A nanobody against the CapF C-terminal domain

Our target is a capsular polysaccharide assembling protein containing a CapF C-terminal domain, and the sequence here may be just one domain of it. Our binder is a nanobody. Every structure and binding outcome we discuss is a computational estimate, and none has been measured.

The target: MIKLIDRYFIHRDERGLLEGLINFGEWKEFNMITSFSGAIRGNHYHKDTEEIFIILDGEIKVITQRIENDKRVGEPNEKVVKSGDVFTIKPLINHTFYILQDSRWINCLSKKIIANNPDIHRVE

The starting nanobody: QVQLQESGGGLVQAGGSLRLSCAASGSISKSDIITWYRQAPGKQREWVATMVSERLLLYASSVEGRFTLSRDNAKNTVYLQMNSLKPEDTAVYYCNLKRGDDSYWGQGTQVTVSS

Computed backbone of the complex, before any changes:
Amino acid sequence: MIKLIDRYFIHRDERGLLEGLINFGEWKEFNMITSFSGAIRGNHYHKDTEEIFIILDGEIKVITQRIENDKRVGEPNEKVVKSGDVFTIKPLINHTFYILQDSRWINCLSKKIIANNPDIHRVE
Amino acid sequence: QVQLQESGGGLVQAGGSLRLSCAASGSISKSDIITWYRQAPGKQREWVATMVSERLLLYASSVEGRFTLSRDNAKNTVYLQMNSLKPEDTAVYYCNLKRGDDSYWGQGTQVTVSS
Repeated sequence: MIKLIDRYFIHRDERGLLEGLINFGEWKEFNMITSFSGAIRGNHYHKDTEEIFIILDGEIKVITQRIENDKRVGEPNEKVVKSGDVFTIKPLINHTFYILQDSRWINCLSKKIIANNPDIHRVE
Repeated sequence: QVQLQESGGGLVQAGGSLRLSCAASGSISKSDIITWYRQAPGKQREWVATMVSERLLLYASSVEGRFTLSRDNAKNTVYLQMNSLKPEDTAVYYCNLKRGDDSYWGQGTQVTVSS
């Protein structure tokens, strides 16, 4: 299940708009991802790493499902996210992004993904 | 409004196979999510399998490797192929179609697996 995050701060004046997206947590790795319509990304979970996602452009169907003892537990949850949405995914939540329209987003990870021992797991 | 009709249930011996059908009254969209649930007497409804799309099929651990989802778009039908059936699979099986915020249910079809 994703948790949508509201802006913690919005200020508009004659110069434009300032929106506060994230003012909490500790984040070690940021990536920019571009994906074309019809692509499927993820279908994995993390055991220790929390993620924030910032959707810059597009539209994505996010499928989440709880993991217990390396197995799927209960029905999957579905949520469509769009440009401007910010949300978190906690450890032990399997997540899959089904790209509905060409999309671009940033993910922010609470821990670095280490190449020889990545915190990236798939249900077998 | 979509109407769903399950069929294909029946009595089968353990180790046998059945194919359930979920026929929709109209076209099934690529964005529709189809889920099979089951409910045994005296138990809560249990998630069995979900077709998020033809490329993303999800199964409960109790049925993984034995049950398979498929669809026939020309017939507006989703199938649940159930192999290696066990007495524990005995239940009424329900098909659900979720389209955006709307949710549609069939009446269910009985599956009984004897030892």

Both chains are numbered sequentially, without an antibody numbering scheme. The site spans strands and loops. The nanobody's CDR2 lies over the target's Ile40, Ile63, Thr96 and Tyr98, its framework meets the loop from Gly74 to Pro76, and CDR1 and CDR3 reach the charged Lys61 and Glu78. Each mutant is built from and compared with the baseline, our best design so far.

1. We begin with R55V in CDR2. The binder's Arg55 hydrogen-bonds to the backbone of target Gly38 and rests against Ile40. This mutant ranks worse, and its pose is uncertain. Valine is short and has no side-chain hydrogen-bond donor, so it probably cannot do arginine's job.

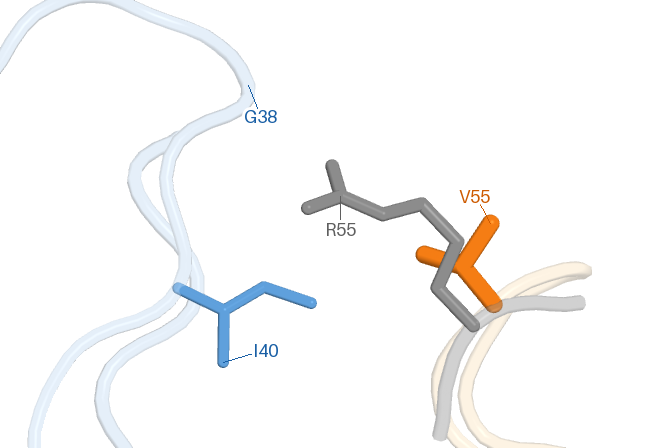
R55V near target Gly38 and Ile40, with the old side chain gray, the new one orange and target residues blue. The close-ups each come from a single predicted structure, whose polar contacts are dashed; the description keeps to bonds found in a majority of the models.

2. Now take S31D with L56K. The binder's Ser31 hydrogen-bonds through its backbone to target Lys61, while its Leu56 lies against target Thr96. Computed binding goes down sharply, with no reliable placement on the target. Both substitutions introduce charge, which is costly to bury, but we cannot say which is responsible.

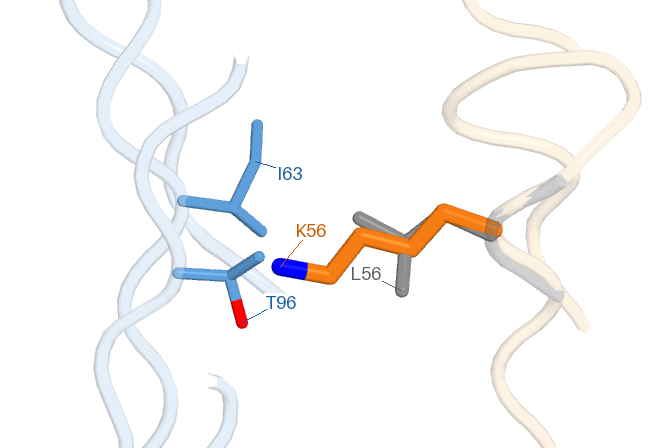
L56K beside target Ile63 and Thr96, with the mutant laid onto the baseline's pose.

3. S53D and L56R change the CDR2 residues that touch target Tyr98 and Thr96, respectively. The pair is predicted to be strongly deleterious, and the arrangement of the complex is unclear. This largely uncharged patch may tolerate charges poorly, though the individual effects cannot be separated.

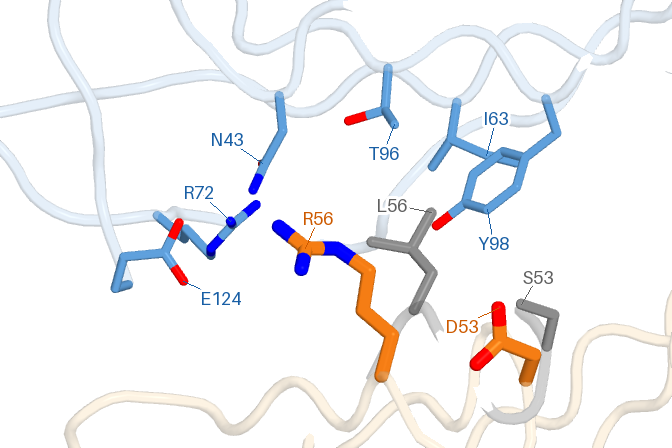
L56R and S53D among target residues including Ile63, Arg72, Thr96 and Tyr98.

4. Next come R55H and K98R. The binder's Arg55 reaches target Gly38 and Ile40, and its Lys98, in CDR3, forms a salt bridge with target Glu78. The mutant ranks far worse and has no trustworthy pose. Histidine shortens the reach, and arginine keeps the charge but changes its shape; either could matter.

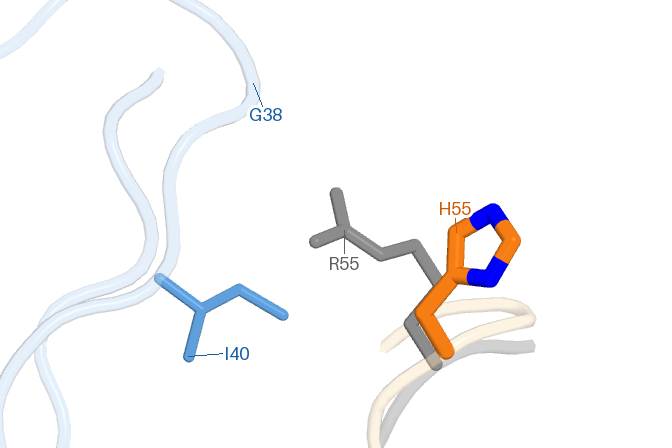
R55H beside target Gly38 and Ile40.

5. V52Y replaces a CDR2 valine that sits against target Ile63. This substitution is expected to help. Tyrosine keeps that contact and extends to target Glu78, although the binder's Thr50 loses touch with target Pro76. The larger ring probably covers surface that valine leaves open. Tyr52 enters the baseline.

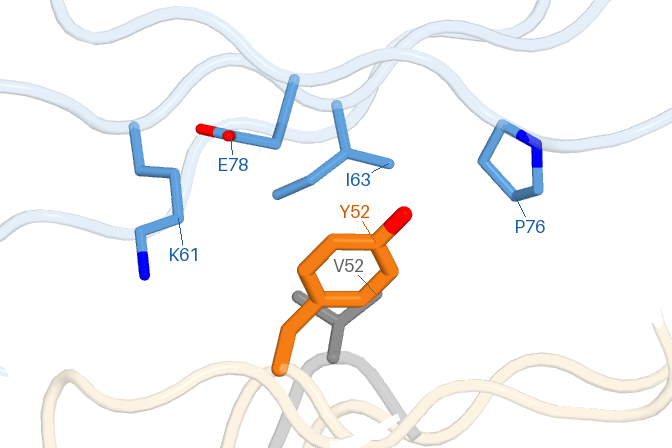
V52Y with target Lys61, Ile63, Pro76 and Glu78.

6. Y52R exchanges that tyrosine, which touches target Ile63 and Glu78, for arginine. Computed binding falls steeply, and no dependable pose emerges. We might imagine arginine pairing with the glutamate, but a charge seems poorly suited to the neighboring isoleucine.

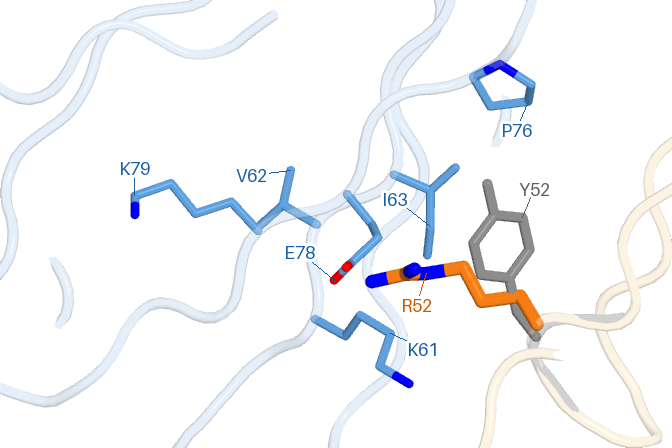
Y52R laid onto the baseline's pose, near target Lys61, Ile63, Pro76 and Glu78.

7. Consider S53A, which removes the hydroxyl from a serine lying against target Tyr98. It is expected to hurt. Alanine still touches that ring, but the backbone hydrogen bond from binder Ser31 to target Lys61 disappears. Perhaps serine helps position the adjacent loops.

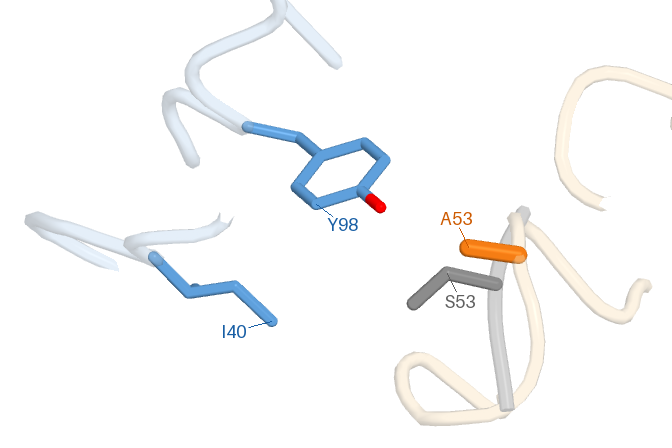
S53A beside target Ile40 and Tyr98.

8. With R55W we return to the arginine that meets target Gly38 and Ile40. The prediction is deleterious. Tryptophan only grazes Ile40, and the hydrogen bond to Gly38 is gone. Bulk apparently cannot stand in for a long, flexible side chain with a polar tip.

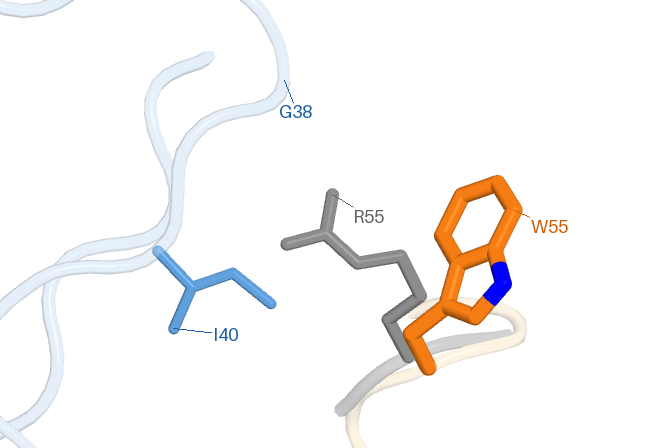
R55W near target Gly38 and Ile40.

9. Y52K and S53Y alter neighbors: the tyrosine against target Ile63 and Glu78, and the serine against target Tyr98. This mutant ranks much worse, and we cannot place it with confidence. A charge at 52, crowding at 53, or both could explain that.

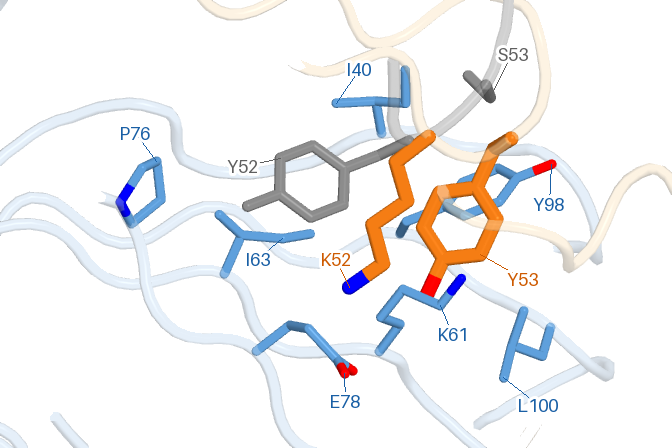
Y52K and S53Y laid onto the baseline's pose, near target Ile63, Glu78 and Tyr98.

10. Y52N puts a small, neutral, polar residue where tyrosine spans target Ile63 and Glu78. It is expected to hurt badly, and the pose is unresolved. Since valine is also small yet does engage Ile63, the position probably needs hydrophobic surface, beyond simply being uncharged.

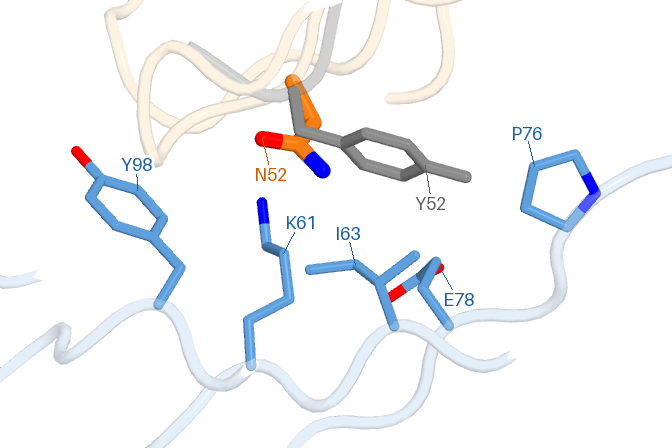
Y52N laid onto the baseline's pose, near target Lys61, Ile63 and Glu78.

11. S53L enlarges the serine facing target Tyr98. Computed binding goes down. Leucine maintains that contact, and binder Trp47 picks up target Gln65, but binder Arg55 leaves target Ile40 and the Ser31 bond to target Lys61 is lost. With both alanine and leucine falling short, serine's hydroxyl may matter as well as its size.

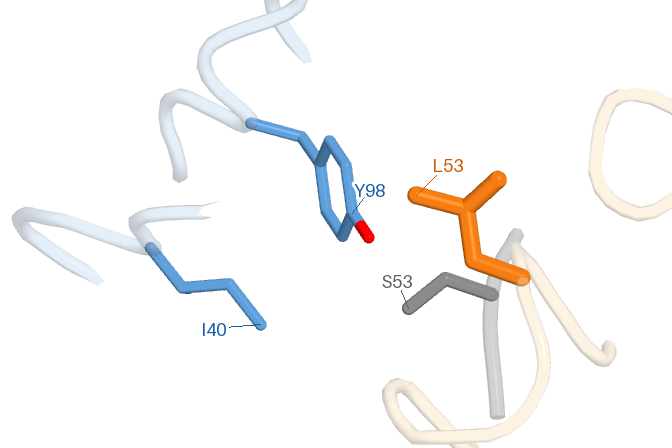
S53L beside target Ile40 and Tyr98.

12. In CDR1, S31Y replaces the serine whose backbone bonds to target Lys61. The change is predicted to be beneficial. Tyrosine hydrogen-bonds to target Glu59 and Gln101 and lies against Glu59 and Leu100. The binder's Lys30 now supplies a backbone bond to Lys61, and also touches target Leu100 and bonds to its backbone. A ring with a polar tip seems well matched to this mixed surface. We carry Tyr31 forward.

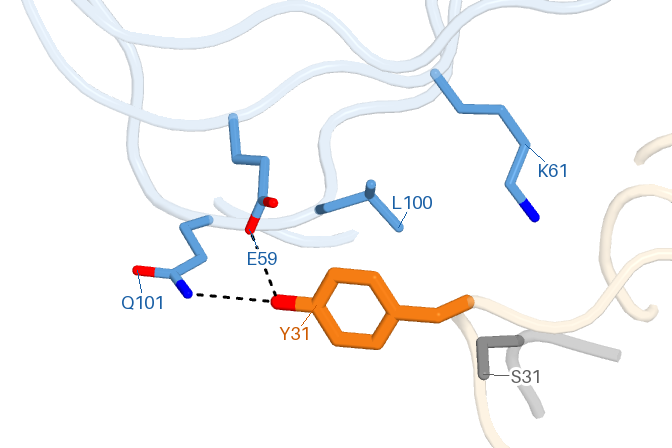
S31Y with target Glu59, Lys61, Leu100 and Gln101.

13. I33T changes a CDR1 isoleucine that now rests on target Lys61 and Glu78. The mutant ranks worse. Threonine makes only glancing contact with them, and the binder's Lys30 loses its interactions with target Lys61 and Leu100. In this setting, the smaller residue seems to give up packing without a compensating hydrogen bond.

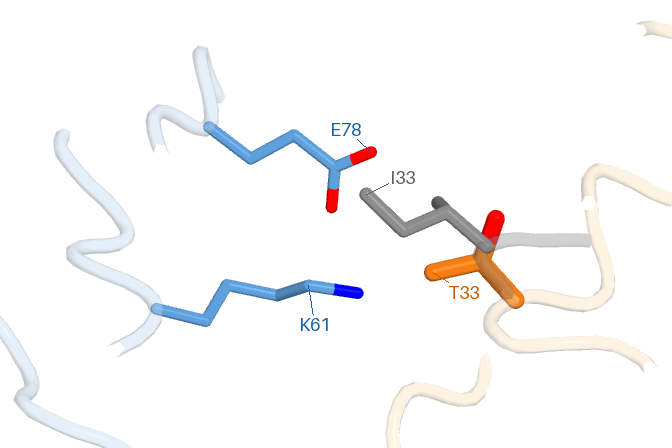
I33T beside target Lys61 and Glu78.

14. K98E reverses the charge of the binder lysine paired with target Glu78. We see a large drop in computed binding. The new glutamate has no persistent contact with the target, probably because attraction between opposite charges has become repulsion.

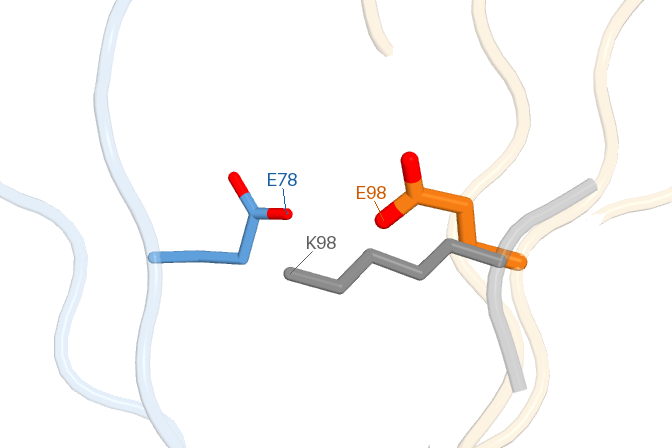
K98E near target Glu78.

15. Now I33T comes with G100R. The binder's Ile33 touches target Lys61 and Glu78, whereas its Gly100, in CDR3, has no lasting contact. Together they are predicted to be beneficial. The new arginine forms a salt bridge with target Glu59, and threonine now hydrogen-bonds to Lys61 and Glu78. The binder's Tyr31 stops packing against Glu59 and gains a backbone bond to Lys61, while its Asp32 and Tyr52 lose theirs. Because I33T alone ranks worse, arginine makes the difference, perhaps by seating the loops so that threonine can bond. We do not know how it would fare alongside Ile33. Both substitutions join the baseline.

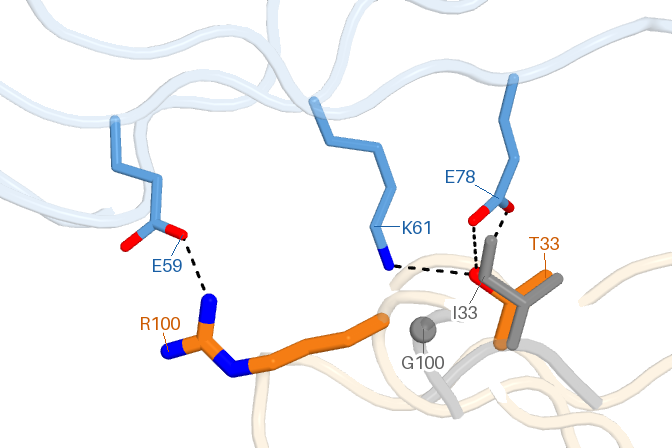
I33T and G100R with target Glu59, Lys61 and Glu78.

16. Y52V with L56R restores the original valine where tyrosine touches target Ile63 and Glu78, and replaces the leucine against Ile63 and Thr96. The combination is expected to hurt greatly. Valine contacts target Ile63 and Tyr98; binder Thr50 regains target Pro76, while binder Thr33 stops packing on Glu78. The new arginine bonds to the backbone of target Glu124 but sits near the like-charged Arg72. Repulsion and loss of the ring may both contribute.

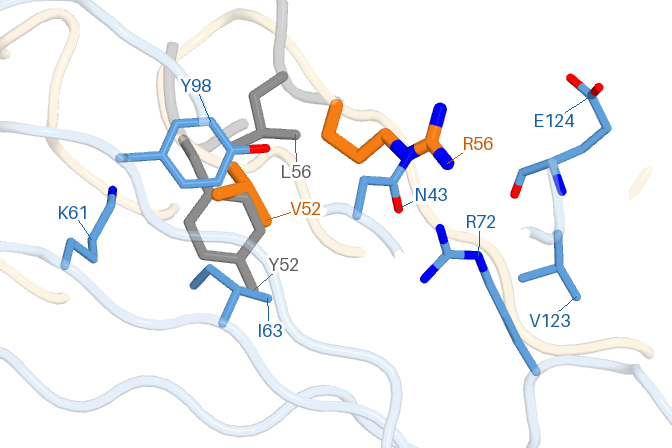
L56R and Y52V among target residues including Ile63, Arg72, Tyr98 and Glu124.

The best design overall is mutant 15, carrying S31Y, I33T, V52Y and G100R. It ranks far better than the start, and its interface is predicted with confidence.

Its sequence: QVQLQESGGGLVQAGGSLRLSCAASGSISKYDTITWYRQAPGKQREWVATMYSERLLLYASSVEGRFTLSRDNAKNTVYLQMNSLKPEDTAVYYCNLKRRDDSYWGQGTQVTVSS

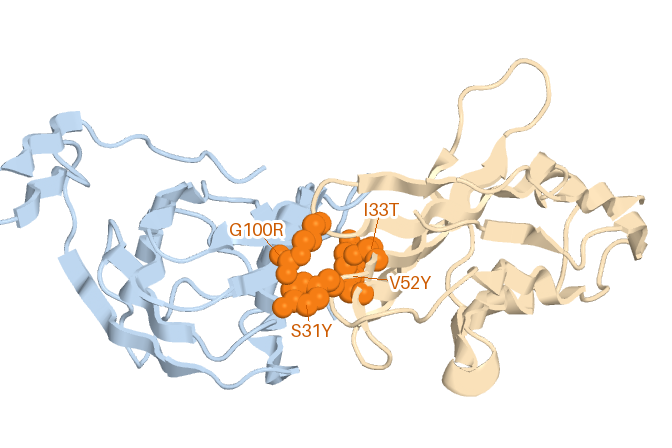
The final complex, with the target pale blue, the binder pale orange and side chains that differ from the start as orange spheres.

So what does this target want? The predictions favor tyrosine at binder position 52, covering target Ile63 and Glu78, and at 31, meeting target Leu100 and Gln101. They favor positive CDR3 side chains facing the glutamates: Arg100 pairs with target Glu59, and Lys98 stays against Glu78, though in the final model that contact is packing rather than a salt bridge. Threonine at 33 is supported only in company with Arg100.

In CDR2, they favor keeping the small, polar Ser53 against target Tyr98 and the long Arg55 reaching the Gly38 backbone. The binder's Leu56 suits target Ile63 and Thr96; mutants with a positive charge there all rank far worse, although each carries another substitution. The binder's Tyr37, Trp47 and Leu58 hold the target's Gly74 to Pro76 loop, but go untested. On these predictions, avoid arginine or asparagine at binder position 52, nonpolar replacements at 53 and 55, and a negative charge at 98.